Student: The target is a GNAT family acetyltransferase from Eubacteriales.

Target sequence: MIDLSGIVGIPLLKKSRFTGSDNHMCFMLEKRSEEEVTRLAAVVWPGSYCYDATPEEKKTTELFEFSEDGLKQAVVWMNEQSKLEINQKIC

Starting minibinder: SFMLVLRLIEELKKNGVDVEIVEVGPMVPLRAKRPRKSDVRRIEKTAHSLGLQAYVLEFLDEDPYYTPFRIFIRPKDGPYIAPIDLAVPNN

Tutor: Every structure and outcome here is a computed prediction, not a laboratory measurement.

Student: Can H48S, L60Q and Y80M together be regarded as beneficial for engaging the target?

Tutor: No, they are predicted to be detrimental, and the mutant has no reliable pose. The binder's helical His48 makes no lasting contact, but its loop residue Leu60 hydrogen-bonds backbone to backbone with target Lys15 and rests against Lys15 and Ser16. Binder Tyr80, also in a loop, lies against target Ile7. Disturbing those loop contacts may be the cost, though the mutations cannot be separated.

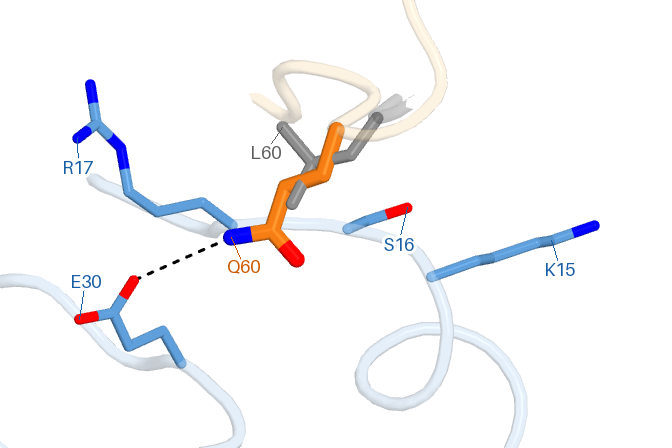
L60Q near target Lys15, Ser16 and Arg17, with the old side chain gray, the new one orange and target residues blue. Dashes in these pictures mark polar contacts in a single prediction; the discussion ignores those that don't recur across predictions.

Student: Would the P83A mutant be preferred over the starting design?

Tutor: Yes, it is predicted to bind better and becomes the running best. Neither residue at this strand position holds a target contact, so the effect is presumably indirect. Binder Leu57 now reaches target Val8, and binder Arg74 and Asp77 hydrogen-bond to the backbone of target Met1, while binder Tyr55 leaves target Gly20.

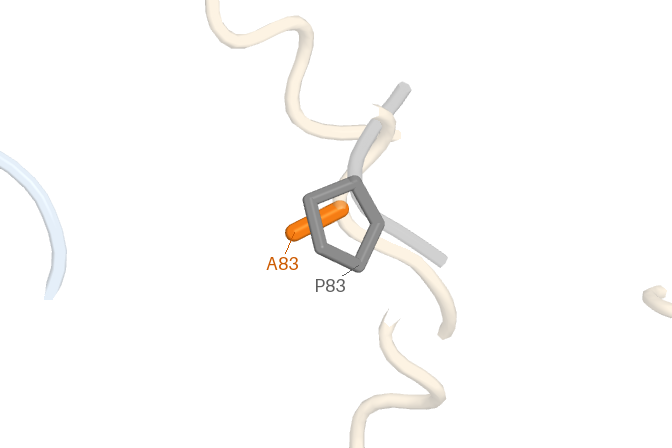
P83A, with no target residue close enough to draw.

Student: Imagine the running best with E58H, F59L and L60G. How would its affinity compare?

Tutor: Its predicted affinity is far lower. His58 keeps the binder strand's backbone bond to target Arg17 and adds one to Ser16, but loses glutamate's salt bridge with Arg17. Binder Phe59 lies against target Leu12, Lys15 and Ser16, whereas leucine only grazes Ser16. Gly60 loses the backbone bond and packing at Lys15. The smaller side chains probably leave this patch poorly covered.

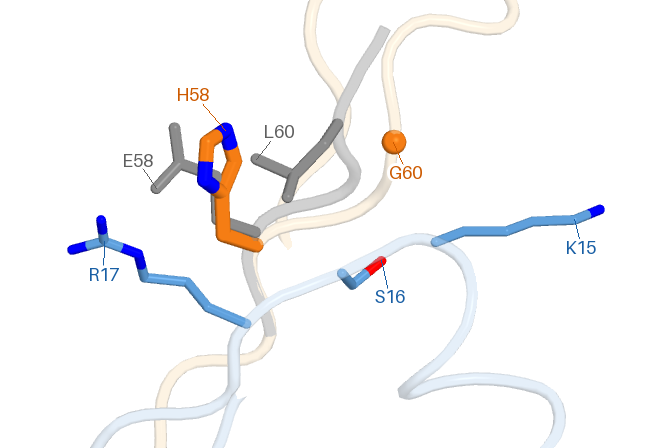
E58H and L60G beside target Lys15, Ser16 and Arg17.

Student: What would you expect L60N, R74F and K76I to do to binding strength?

Tutor: Probably weaken it greatly; no dependable pose emerges. Asparagine replaces the binder's nonpolar Leu60 beside target Lys15 and Ser16, and phenylalanine cannot supply the side-chain hydrogen bond from binder Arg74 to target Met1. The binder's Lys76, in a loop, merely brushes target Asn23, so the other mutations are likelier suspects.

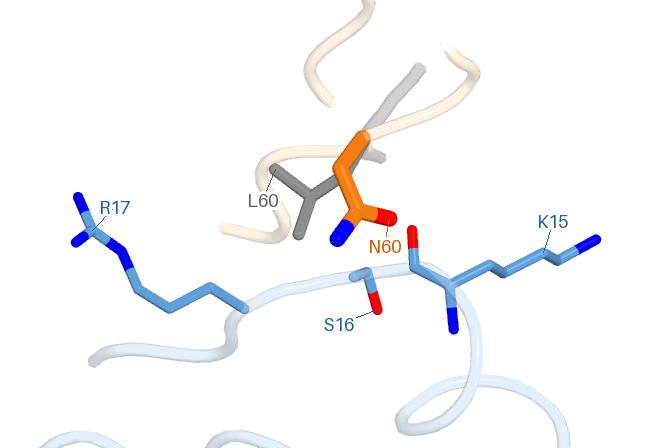
L60N near target Lys15, Ser16 and Arg17.

Student: Does L57I reduce affinity?

Tutor: Yes, predicted affinity decreases. From the binder's contacting strand, Leu57 touches target Val8 and Phe18; isoleucine keeps Phe18 but trades Val8 for Leu12. Although binder Tyr55 gains target Ile7, binder Phe59 leaves target Ser16 and the hydrogen bonds to target Met1 disappear. Branching nearer the backbone may shift how the binder sits, so hydrophobicity alone seems insufficient.

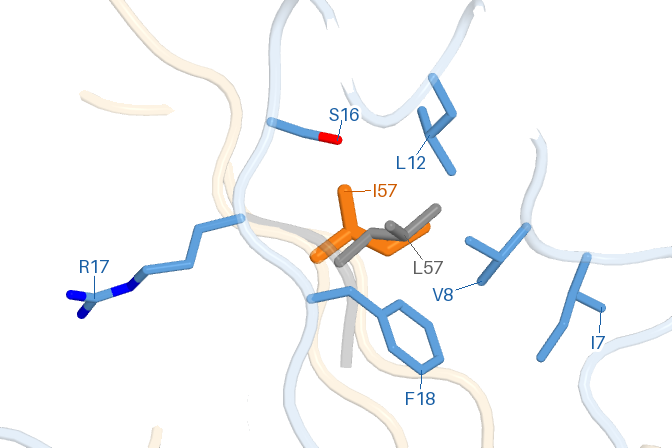
L57I among target Val8, Leu12 and Phe18.

Student: Can L57K, E58K and R74K be regarded as beneficial?

Tutor: No, they are predicted to be highly detrimental, with no trustworthy pose. Binder Lys57 would bring charge to nonpolar target Val8 and Phe18, and Lys58 would face target Arg17 with a like charge instead of a salt bridge. Lys74 is shorter than the arginine that reaches target Met1. Any of these could contribute.

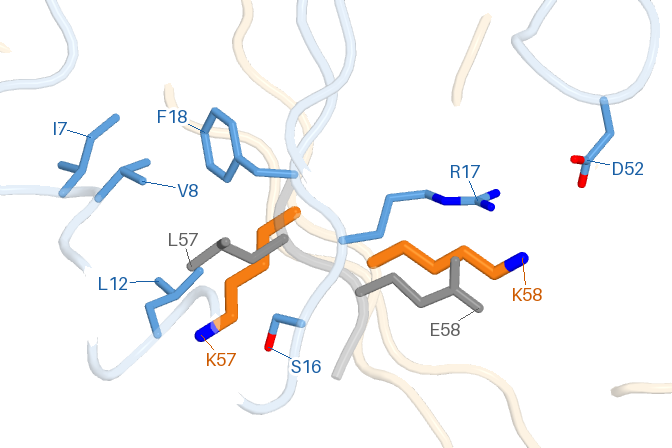
L57K and E58K near target Val8, Arg17 and Phe18.

Student: Would a mutant with V56P, L57E and K76E be preferred over the running best?

Tutor: No, the running best is predicted to bind far better, and the mutant cannot be placed with confidence. Binder Val56 pairs its backbone with target Thr19, and proline, lacking an amide hydrogen, suits strand pairing poorly. Glu57 puts charge where leucine meets target Val8 and Phe18. Both seem likelier culprits than the peripheral Glu76.

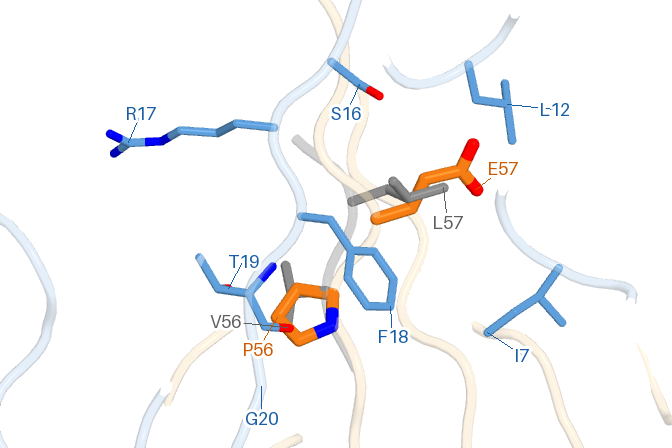
L57E and V56P, overlaid on the running best's pose, near target Phe18 and Thr19.

Student: Imagine adding F2R, P29A and P75V. How would affinity compare?

Tutor: Predicted affinity is much higher, and this mutant becomes the running best. These binder positions lie in a helix, a strand and a loop, respectively, and none holds a target contact before or after. The new encounter brings binder Asp77 near the like-charged target Asp22, which hardly explains a gain. The binder's own fold may benefit, but no single mutation can be credited.

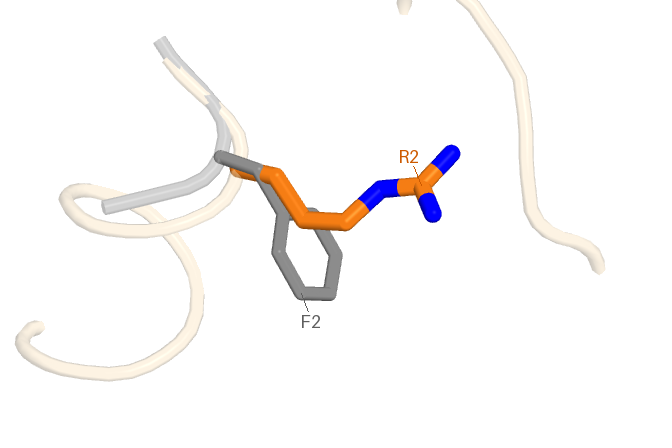
F2R, with no target residue near enough to show.

Student: What would you expect from P68R?

Tutor: It would probably weaken binding. Neither side chain at this strand position steadily touches the target, yet binder Phe59 loses target Leu12, Lys15 and Ser16, while binder Leu60 picks up Lys15. The proline may help shape the binder so that Phe59 meets its patch.

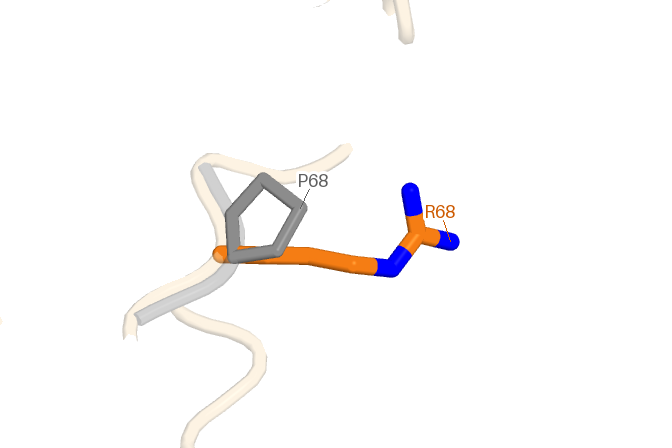
P68R, with no target residue within drawing range.

Student: Does V56M reduce affinity?

Tutor: No, predicted affinity is about steady, so Val56 stays. Methionine preserves the binder's backbone bond to target Thr19, which seems to be this position's main job. A salt bridge from binder Glu62 to target Lys15 disappears without evident cost.

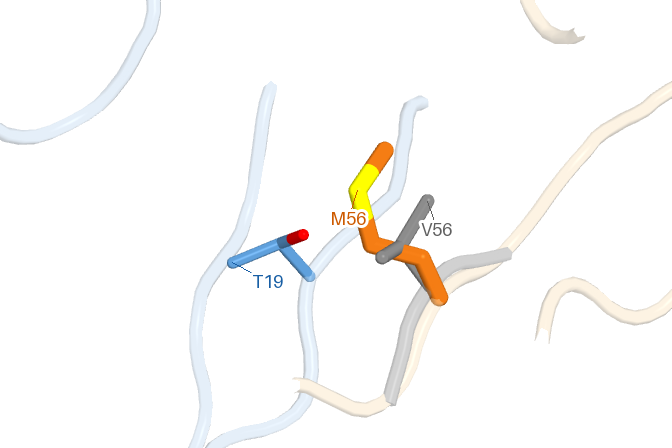
V56M beside target Thr19.

Student: Can V56L, L57F and E58T be regarded as beneficial?

Tutor: No, they are predicted to be strongly detrimental. Binder Leu56 still pairs with target Thr19, even adding a hydrogen bond, and Phe57 touches target Leu12 as well as Val8 and Phe18. Thr58 retains the backbone bond to target Arg17 but loses the salt bridge, and binder Glu62 loses its own to target Lys15. Lost charge pairing or an oversized ring could outweigh the extra contacts.

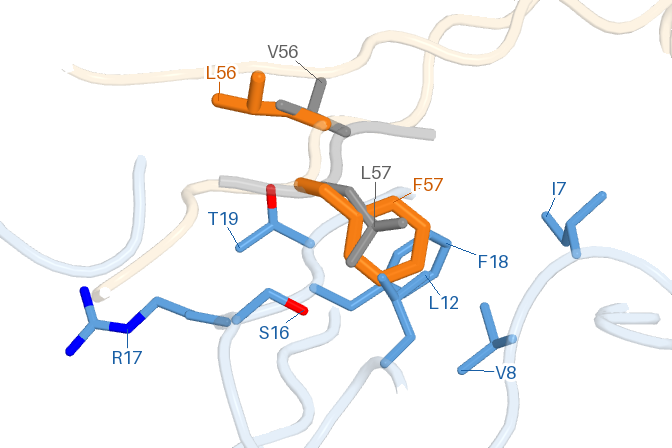
L57F and V56L near target Val8, Leu12, Phe18 and Thr19.

Student: Would the R74N mutant be preferred over the running best?

Tutor: No, the running best is predicted to bind much better. Arg74 extends from a binder strand to the backbone of target Met1, whereas asparagine makes no lasting contact, probably because it is too short. Binder Tyr55 regains target Gly20 and binder Asp77 moves away from target Asp22, but neither change compensates.

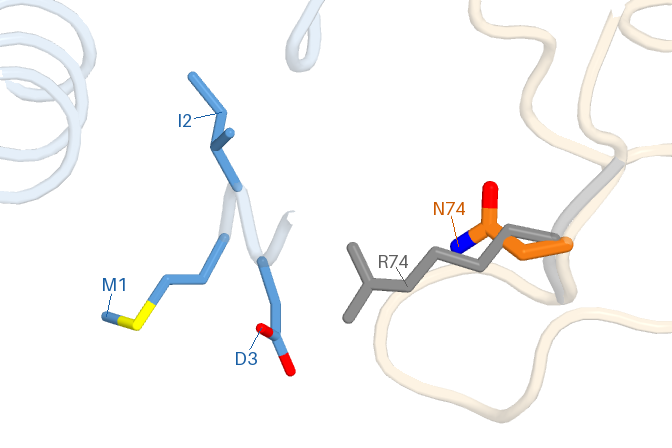
R74N near target Met1, Ile2 and Asp3.

Student: Imagine a version differing only by D77S. How would its affinity compare?

Tutor: It is predicted to be lower. The binder's loop residue Asp77 hydrogen-bonds to the backbone of target Met1 while sitting near target Asp22. Serine removes that like-charge pairing but only skims Met1. The lost bond may contribute, though serine also changes the charge, so the cause is uncertain.

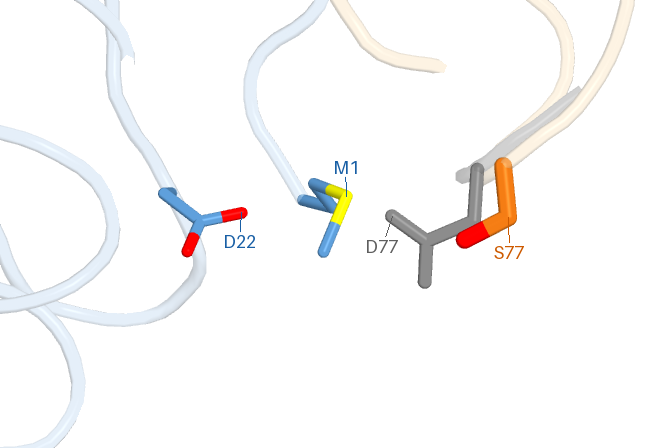
D77S near target Met1 and Asp22.

Student: What would you expect E58A to do?

Tutor: Probably weaken binding. Alanine keeps the binder's backbone bond to target Arg17 but cannot form the salt bridge. Binder Leu60 also leaves target Ser16, and binder Glu62 leaves target Lys15. This suggests that the acidic side chain adds something beyond strand pairing.

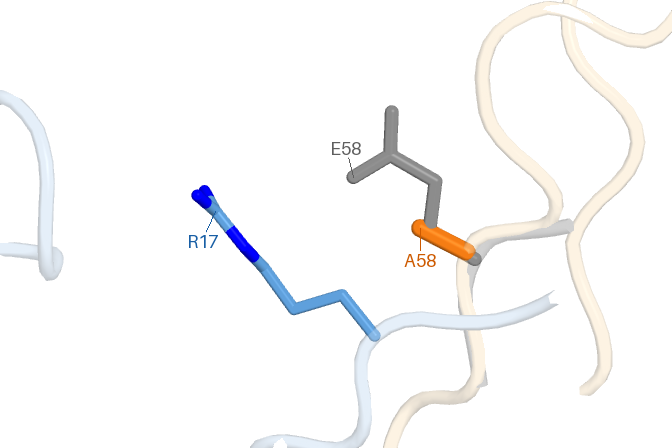
E58A beside target Arg17.

Student: Does V56T reduce affinity?

Tutor: No, predicted affinity barely changes, and the running best stays. Threonine resembles valine in shape and keeps the binder's backbone bond to target Thr19. Together with methionine, it suggests that this position tolerates varied side chains while the pairing survives.

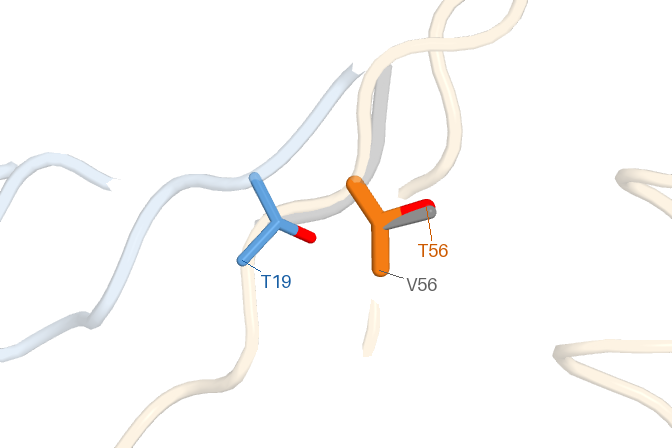
V56T next to target Thr19.

Student: Can Y80F be regarded as beneficial?

Tutor: No, it is predicted to be very detrimental. In the running best, binder Tyr80 lies against target Ile7 and hydrogen-bonds to the backbone of target Asp3. Phenylalanine keeps the packing but loses the bond. Since only a hydroxyl is removed, that polar anchor appears important.

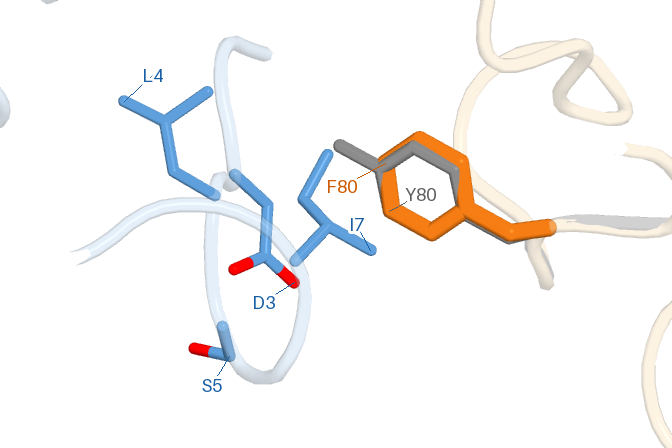
Y80F near target Asp3, Leu4 and Ile7.

Student: Would the D77N mutant be preferred over the running best?

Tutor: No, the running best is predicted to bind better. Binder Asn77 keeps the hydrogen bond to target Met1 and removes the like charge near target Asp22, so the contacts do not explain the decline. With serine also faring worse, the negative charge itself may be useful.

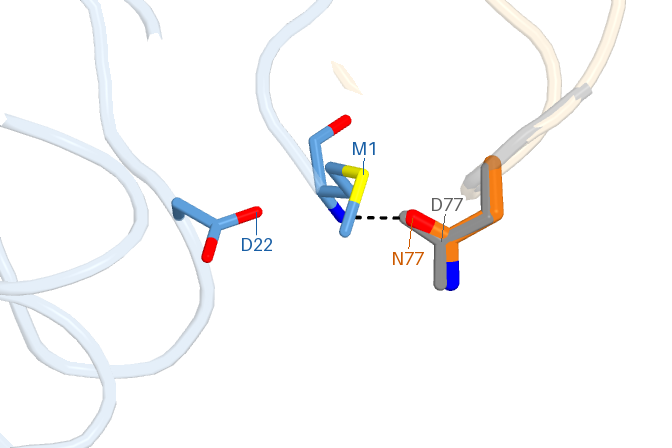
D77N beside target Met1 and Asp22.

Student: Imagine the running best with L57V, L60E and Y80F. How would affinity compare?

Tutor: Predicted affinity is far lower. Binder Val57, like isoleucine, keeps target Phe18 but swaps Val8 for Leu12, and the bonds to target Met1 again vanish. Binder Glu60 keeps its backbone bond and shifts its packing from target Ser16 to Lys15, while binder Glu62 loses its salt bridge. Phe80 again loses target Asp3. Y80F is very costly alone, so the others' share is unclear.

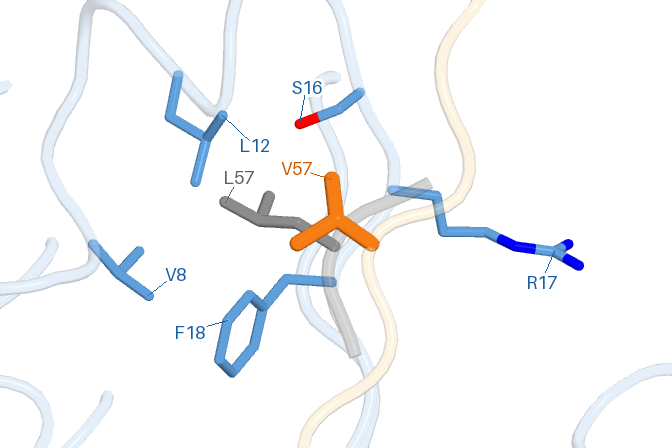
L57V among target Val8, Leu12 and Phe18.

Student: Which design is best overall?

Tutor: The one carrying P83A, F2R, P29A and P75V. It has a confidently modelled interface and is predicted to bind far better than the start, although none of those positions steadily touches the target.

Its sequence is: SRMLVLRLIEELKKNGVDVEIVEVGPMVALRAKRPRKSDVRRIEKTAHSLGLQAYVLEFLDEDPYYTPFRIFIRVKDGPYIAAIDLAVPNN

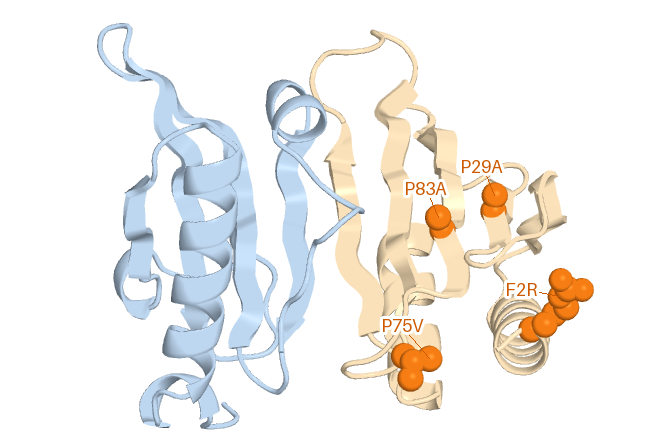
The final complex, with the target pale blue, the binder pale orange and side chains that differ from the start as orange spheres.

Student: What does this target want from a binder?

Tutor: The predictions favor a strand and adjoining loop whose positions 56, 58 and 60 pair with the backbone of target Thr19, Arg17 and Lys15. Binder position 56 accepts valine, methionine or threonine. Position 57 prefers leucine against target Val8 and Phe18, and position 58 glutamate opposite target Arg17. Binder Phe59 and Leu60 cover the patch around target Leu12, Lys15 and Ser16, though neither is changed alone.

Binder Tyr55, Met27 and Phe72 add nonpolar packing, the first against target Leu4, Phe18 and Phe27, the others against Ile7. At the target's N-terminal end, the predictions favor the binder's long Arg74 and acidic Asp77 bonding to Met1, and Tyr80 with its hydroxyl on Asp3.

They argue against shortening binder Arg74, neutralizing Glu58 or Asp77, stripping Tyr80's hydroxyl, replacing Pro68 with arginine or branching position 57 near the backbone. Less certainly, they also disfavor charge at 57 and proline in the pairing strand.